Student: The target is dihydrodipicolinate synthase from Coemansia: MECIYHEQRSPQIRYKSWTKRELSKYTGSDNGPILIAVKGKVYDVSLGRGFYGTGCAYNVFAGRDASRLLATQSFDDGMTEAELDAPIDSLQDLTDEDLESLDAYVGLFTVKYQCVGDLIED

The starting nanobody, numbered sequentially like the target, is: QVQLQESGGGLVQAGDSLRLSCTTSGSISDLYLFGWFRQAPGEEREFGASILDDYLRMYADSVKGRFTISRDNAKNTVYLQMNSLKAEDTAVYYCAATYYSPRGRNGGFDYWGQGTQVTVSS

All structures here are modeled, and the effects on binding are estimates that no experiment has tested.

Is the nanobody predicted to be a worse binder after S50L and R57Q?

Tutor: Yes, it is predicted to bind worse. Originally, binder S50 hydrogen-bonds to target Y58, and binder R57 makes a backbone hydrogen bond with target Y105. The variant has no reliable placement. Losing the serine hydroxyl may matter, but the two changes are not separated. The start remains the working design.

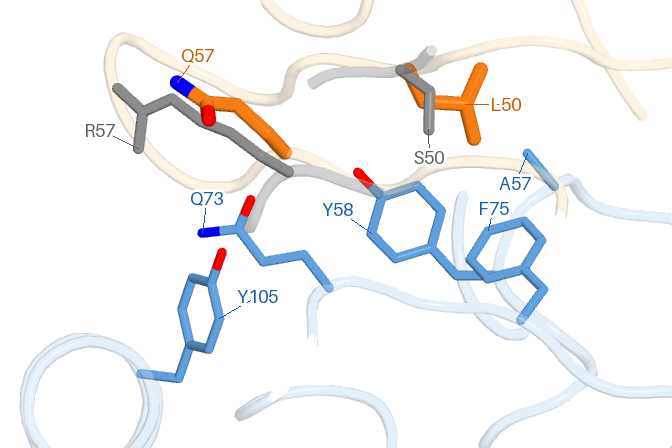
S50L and R57Q, with old side chains gray, new ones orange, and target residues including Y58 and Y105 blue. Here and below, any dashes link polar atoms that lie close in one sampled model; the description keeps to bonds found in a majority of the models.

Student: Suppose I'm ordering a variant with L52D, D53R, Y55G and G107D. Is it expected to bind better or worse?

Tutor: Worse; predicted binding drops. In the working design, L52 rests against target F51 and Y58, D53 forms a salt bridge with target K112, and Y55 lies against target Y105 and L108. Binder G107 only grazes the target. No dependable pose emerges, perhaps because one new charge faces aromatic rings and another faces a like-charged lysine.

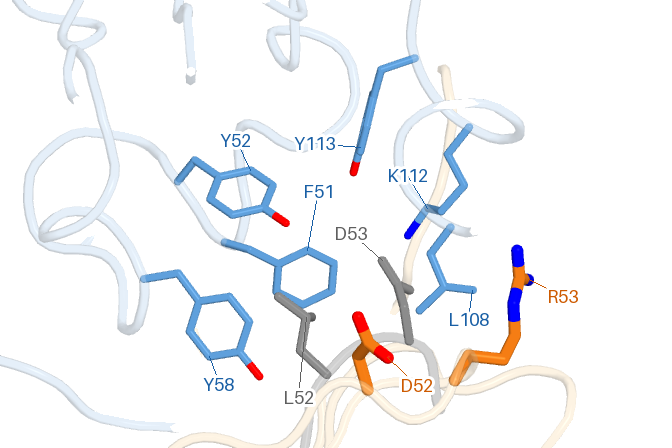
L52D and D53R beside target F51, Y58 and K112.

Student: Would Y59R with Y99F make a stronger or weaker candidate?

Tutor: Weaker, the prediction suggests. Binder Y59 lies against target Q73, their backbones hydrogen-bonded, while binder Y99 brushes target F51. Arginine could keep a backbone bond, so the missing ring may matter, but the new contacts are uncertain.

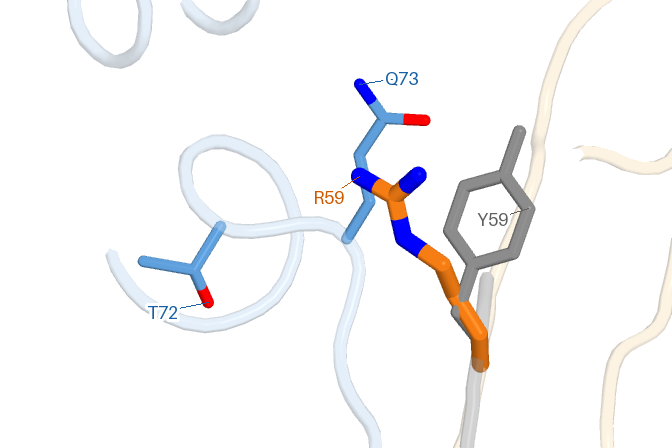
Y59R beside target T72 and Q73.

Student: How would you characterize M58F, S101T, G108A and F109G together?

Tutor: Unfavorable: modeled binding suffers. Binder M58 nestles among target Y58, F61, Q73, S74 and F75, while the other three hardly reach the target. A rigid ring may fit there less well than flexible methionine, though four changes and an unresolved pose leave the cause open.

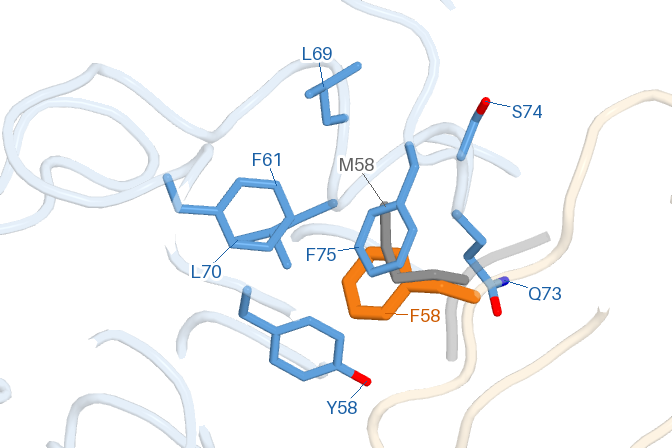
M58F among target Y58, F61, Q73 and F75.

Student: Would poorer binding be expected with D53P and S101F?

Tutor: Yes, weaker binding is predicted. Proline removes the salt bridge to target K112 and constrains the binder's CDR2 loop, while phenylalanine adds bulk where serine skims target G50. Either could explain why the variant finds no clear fit.

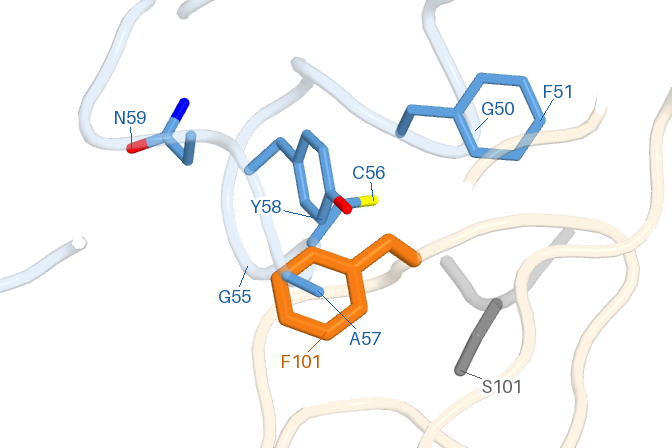
S101F overlaid on the earlier pose, near target G50, F51 and A57.

Student: Is the binder predicted to be worse after S50E, L52A, L56R and Y100F?

Tutor: Yes, it is computed to bind worse. Binder S50, L52 and L56 all engage target Y58, and L56 also leans on target Y105 and L108. Binder Y100 just reaches target G50. The variant's placement is uncertain; adding charges and trimming a leucine plausibly suits this largely nonpolar patch poorly.

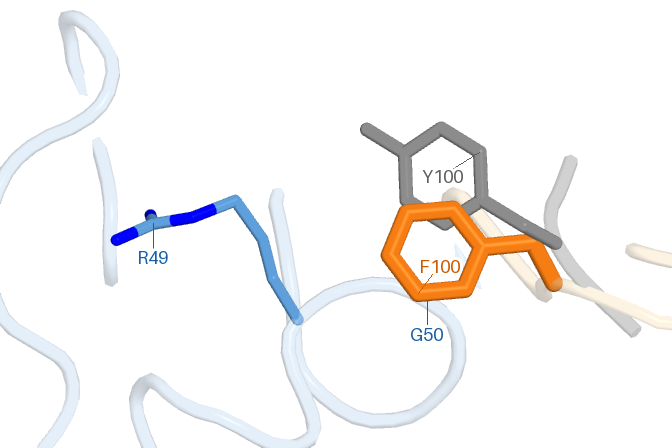
Y100F overlaid on the earlier pose, near target R49 and G50.

Student: If I order L52A, Y55R, R57N and Y99F together, should I expect better or worse binding?

Tutor: Worse, by prediction, so the start is still the working design. Alanine offers target F51 and Y58 less surface than leucine, and arginine replaces the ring lying against target Y105 and L108. Lost packing is a reasonable guess, but there is no trustworthy pose to confirm it.

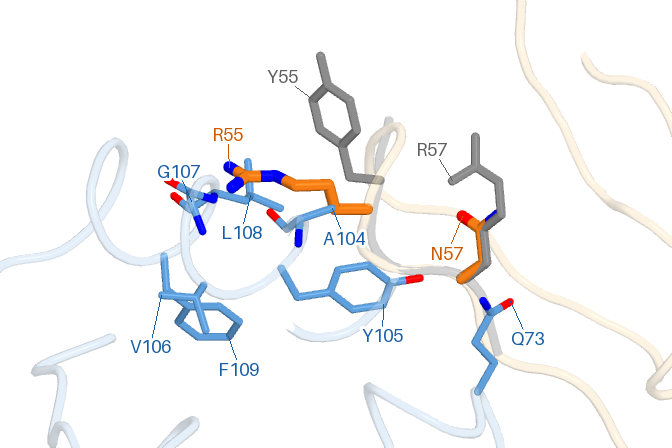
Y55R and R57N overlaid on the earlier pose, near target Q73, Y105 and L108.

Student: Would Y32T with L56I be a stronger or weaker candidate?

Tutor: Stronger, the model suggests, and this becomes the working design. Binder I56 keeps leucine's backbone hydrogen bond to target Y58 and its contacts with target Y105 and L108, and now packs against Y58 too. Binder position 32 grazes target F51 before and after. Isoleucine's branching may suit this hydrophobic patch, although neither change is tested alone.

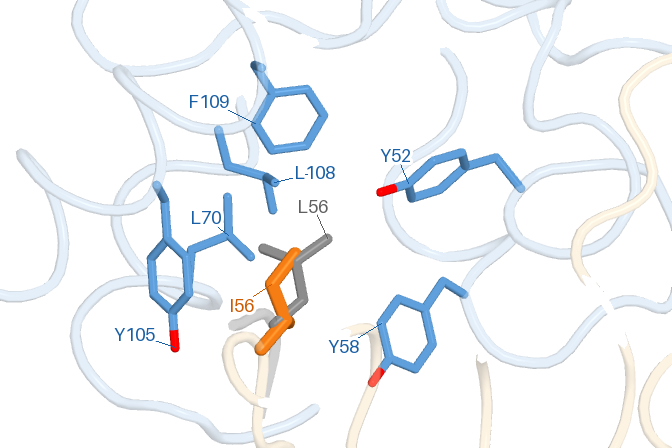
L56I among target Y58, Y105 and L108.

Student: What is the effect of L52N, D53S, R103G and G104Y?

Tutor: Favorable: predicted binding improves, and all four carry forward. Binder N52 still lies against target F51 and Y58. S53 gives up the salt bridge to target K112, but the pose shifts and binder D54 takes it over, also hydrogen-bonding to target Y52.

Binder positions 103 and 104 lose their faint contacts, L33 leaves target F51, and Y55 and I56 leave target L108. The new anchoring through D54 may outweigh those losses.

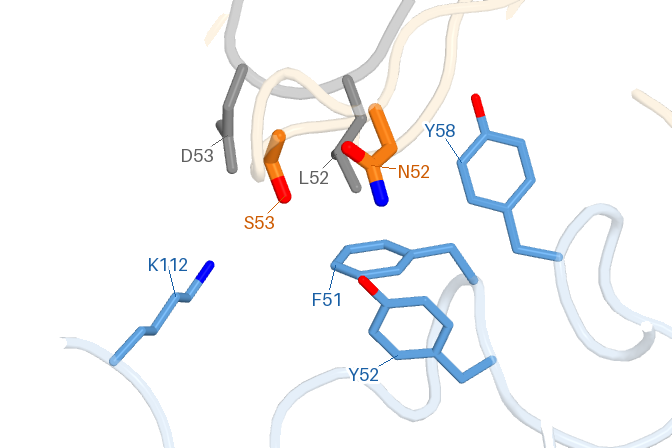
L52N and D53S beside target F51, Y52, Y58 and K112.

Student: Would weaker binding be expected from D54G, I56M, Y59H and R105K?

Tutor: Yes, far weaker binding is predicted. In the working design, D54 bonds with target Y52, K112 and Y113, while I56 sits among target Y52, Y58, F61, L70, Y105 and F109. Binder Y59 meets target Q73, and R105 has no lasting contact. The variant cannot be placed reliably. Losing the carboxylate is one likely cause among several.

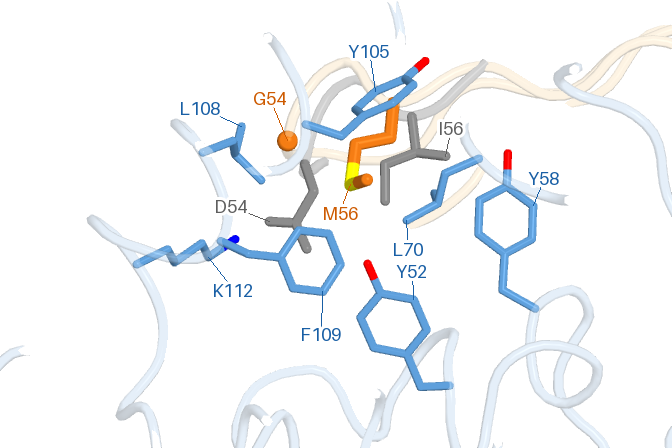
I56M and D54G overlaid on the earlier pose, near target Y52, Y58, Y105 and K112.

Student: Is the binder expected to be worse after D54Y alone?

Tutor: Yes, it is predicted to bind far worse. Tyrosine cannot form the salt bridge to target K112 and is probably too bulky to reproduce aspartate's hydrogen bonds with target Y52 and Y113. No convincing pose remains, which suggests this site needs a compact acid.

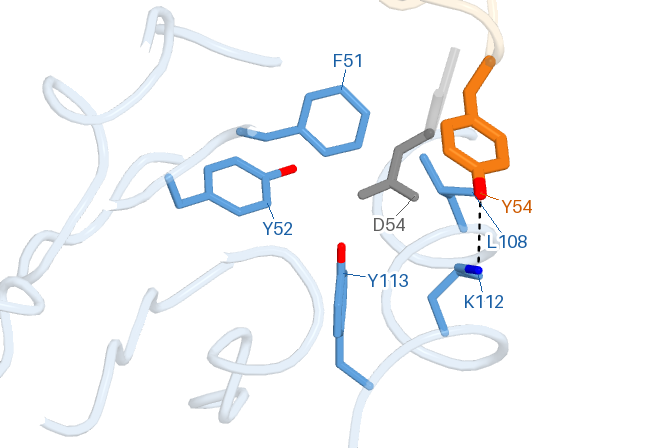
D54Y beside target Y52, K112 and Y113.

Student: I'm considering ordering L33T. Is it expected to bind better or worse than the working design?

Tutor: Far better in the prediction, so it joins the working design. Binder L33 touches target Y58, whereas T33 touches both A57 and Y58. Binder L31 also gains target G50 and F51, and binder S53 gains F51, while binder T32 eases off that ring. The smaller side chain may let CDR1 settle more closely.

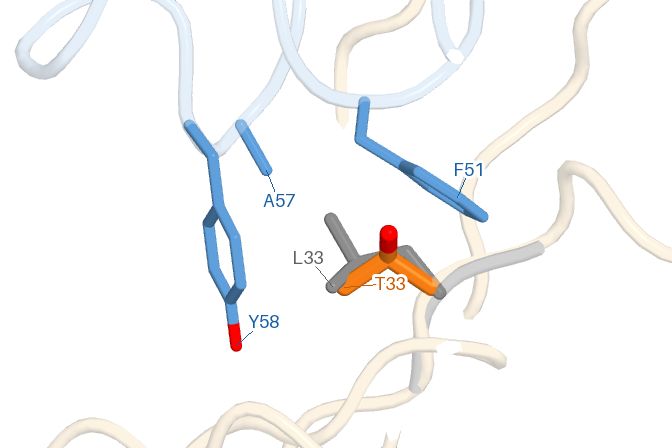
L33T beside target F51, A57 and Y58.

Student: Would I51L with N52D be stronger or weaker?

Tutor: Much weaker, according to the model. Binder I51 only brushes target Y58, while N52 rests against target F51 and Y58; the variant has no settled pose. Leucine and asparagine both fit at binder position 52, so a charge against those rings may be the trouble, though I51L could contribute.

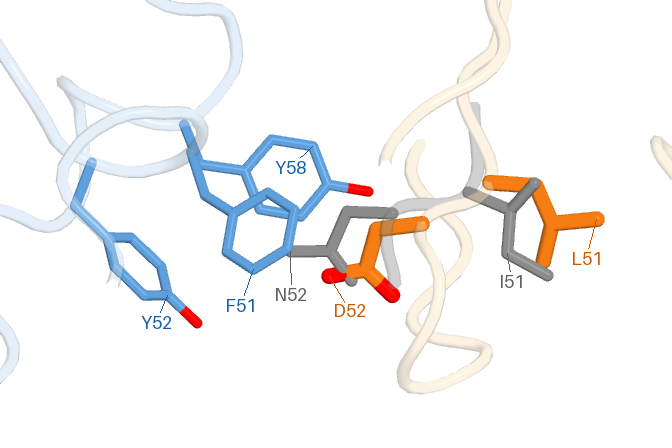
N52D and I51L beside target F51, Y52 and Y58.

Student: How would you characterize T32K with D54E?

Tutor: Strongly unfavorable for predicted binding. Binder T32 scarcely meets target F51, whereas D54 ties together target Y52, K112 and Y113. Glutamate keeps the charge but may overreach those partners. With the new contacts unknown and T32K also present, this step cannot establish that.

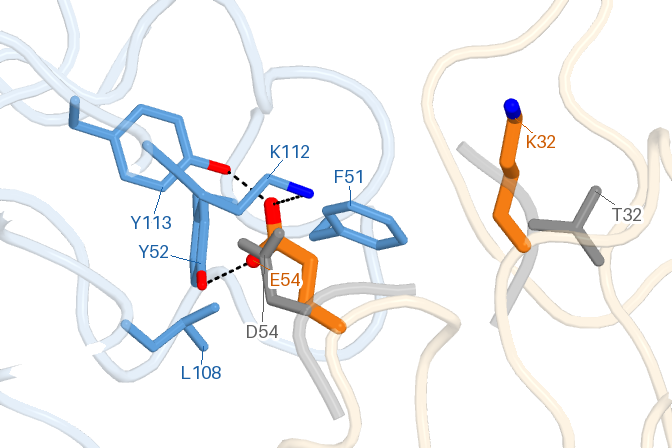
D54E and T32K with target F51, Y52, K112 and Y113.

Student: Would poorer binding be expected with S101T?

Tutor: Yes, much poorer binding is predicted. Neither residue holds a steady target contact, yet binder L31 loses target G50, T33 loses target Y58, and Y100 loses target R49. The extra methyl group may reshape CDR3 and disturb neighboring CDR1.

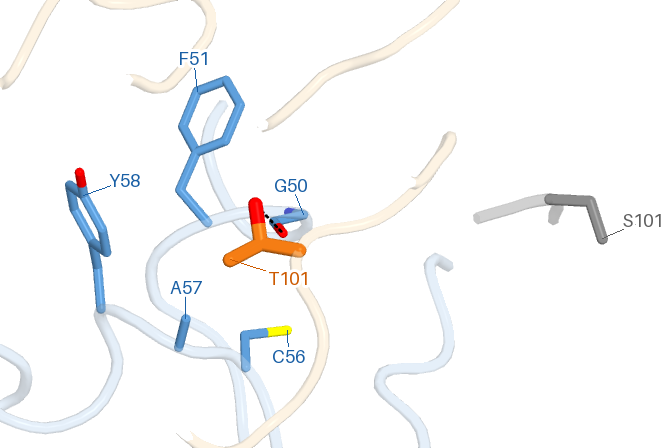
S101T, with the old binder overlaid on the new pose, near target G50, F51 and Y58.

Student: Is the binder predicted to be worse after T32K alone?

Tutor: Yes, it is computed to bind far worse. Threonine's light touch on target F51 does not explain why the variant lacks a credible pose; lysine's length or charge may be to blame. This change could also account for the earlier paired result, leaving D54E's own effect unknown.

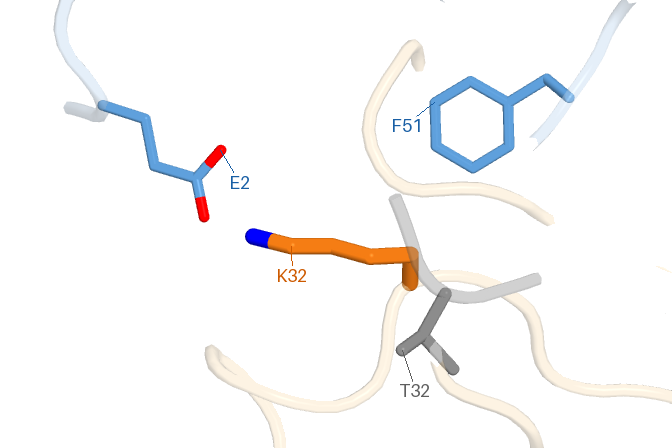
T32K with target E2 and F51.

Student: Which design comes out best overall?

Tutor: The one carrying Y32T, L33T, L52N, D53S, L56I, R103G and G104Y. It is predicted to bind far better than the start, with a confidently modeled interface.

Its sequence is: QVQLQESGGGLVQAGDSLRLSCTTSGSISDLTTFGWFRQAPGEEREFGASINSDYIRMYADSVKGRFTISRDNAKNTVYLQMNSLKAEDTAVYYCAATYYSPGYRNGGFDYWGQGTQVTVSS

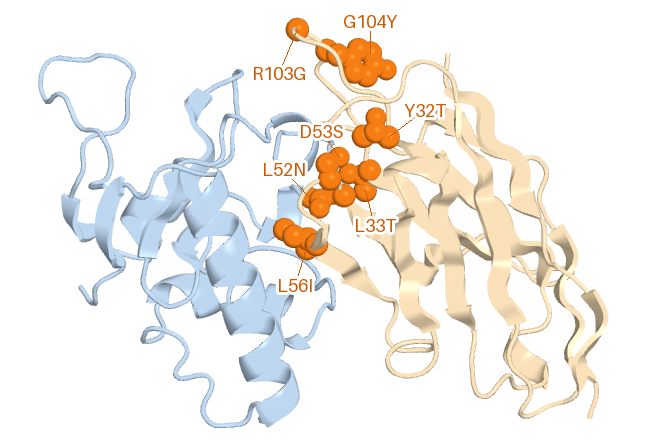
The final complex, with the target pale blue, the binder pale orange, and side chains that differ from the start as orange spheres.

Student: What does this target want from a binder?

Tutor: The predictions favor an interface centered on CDR2. A short acid at binder position 54 meets target Y52, K112 and Y113. Hydrophobic I56 and M58 cover the patch around target Y58 and F61, S50 offers a hydroxyl to target Y58, and neutral N52 lies against target F51 and Y58. Binder Y59 pairs with the backbone of target Q73.

Around that core, they favor a small threonine at binder position 33, with L31 and Y100 packing near target G50. They argue against tyrosine at binder position 54, lysine at 32 and threonine at 101, even though those last two positions hardly meet the target. Less certainly, since those changes come in groups, they discourage charges at 50, 52 and 56.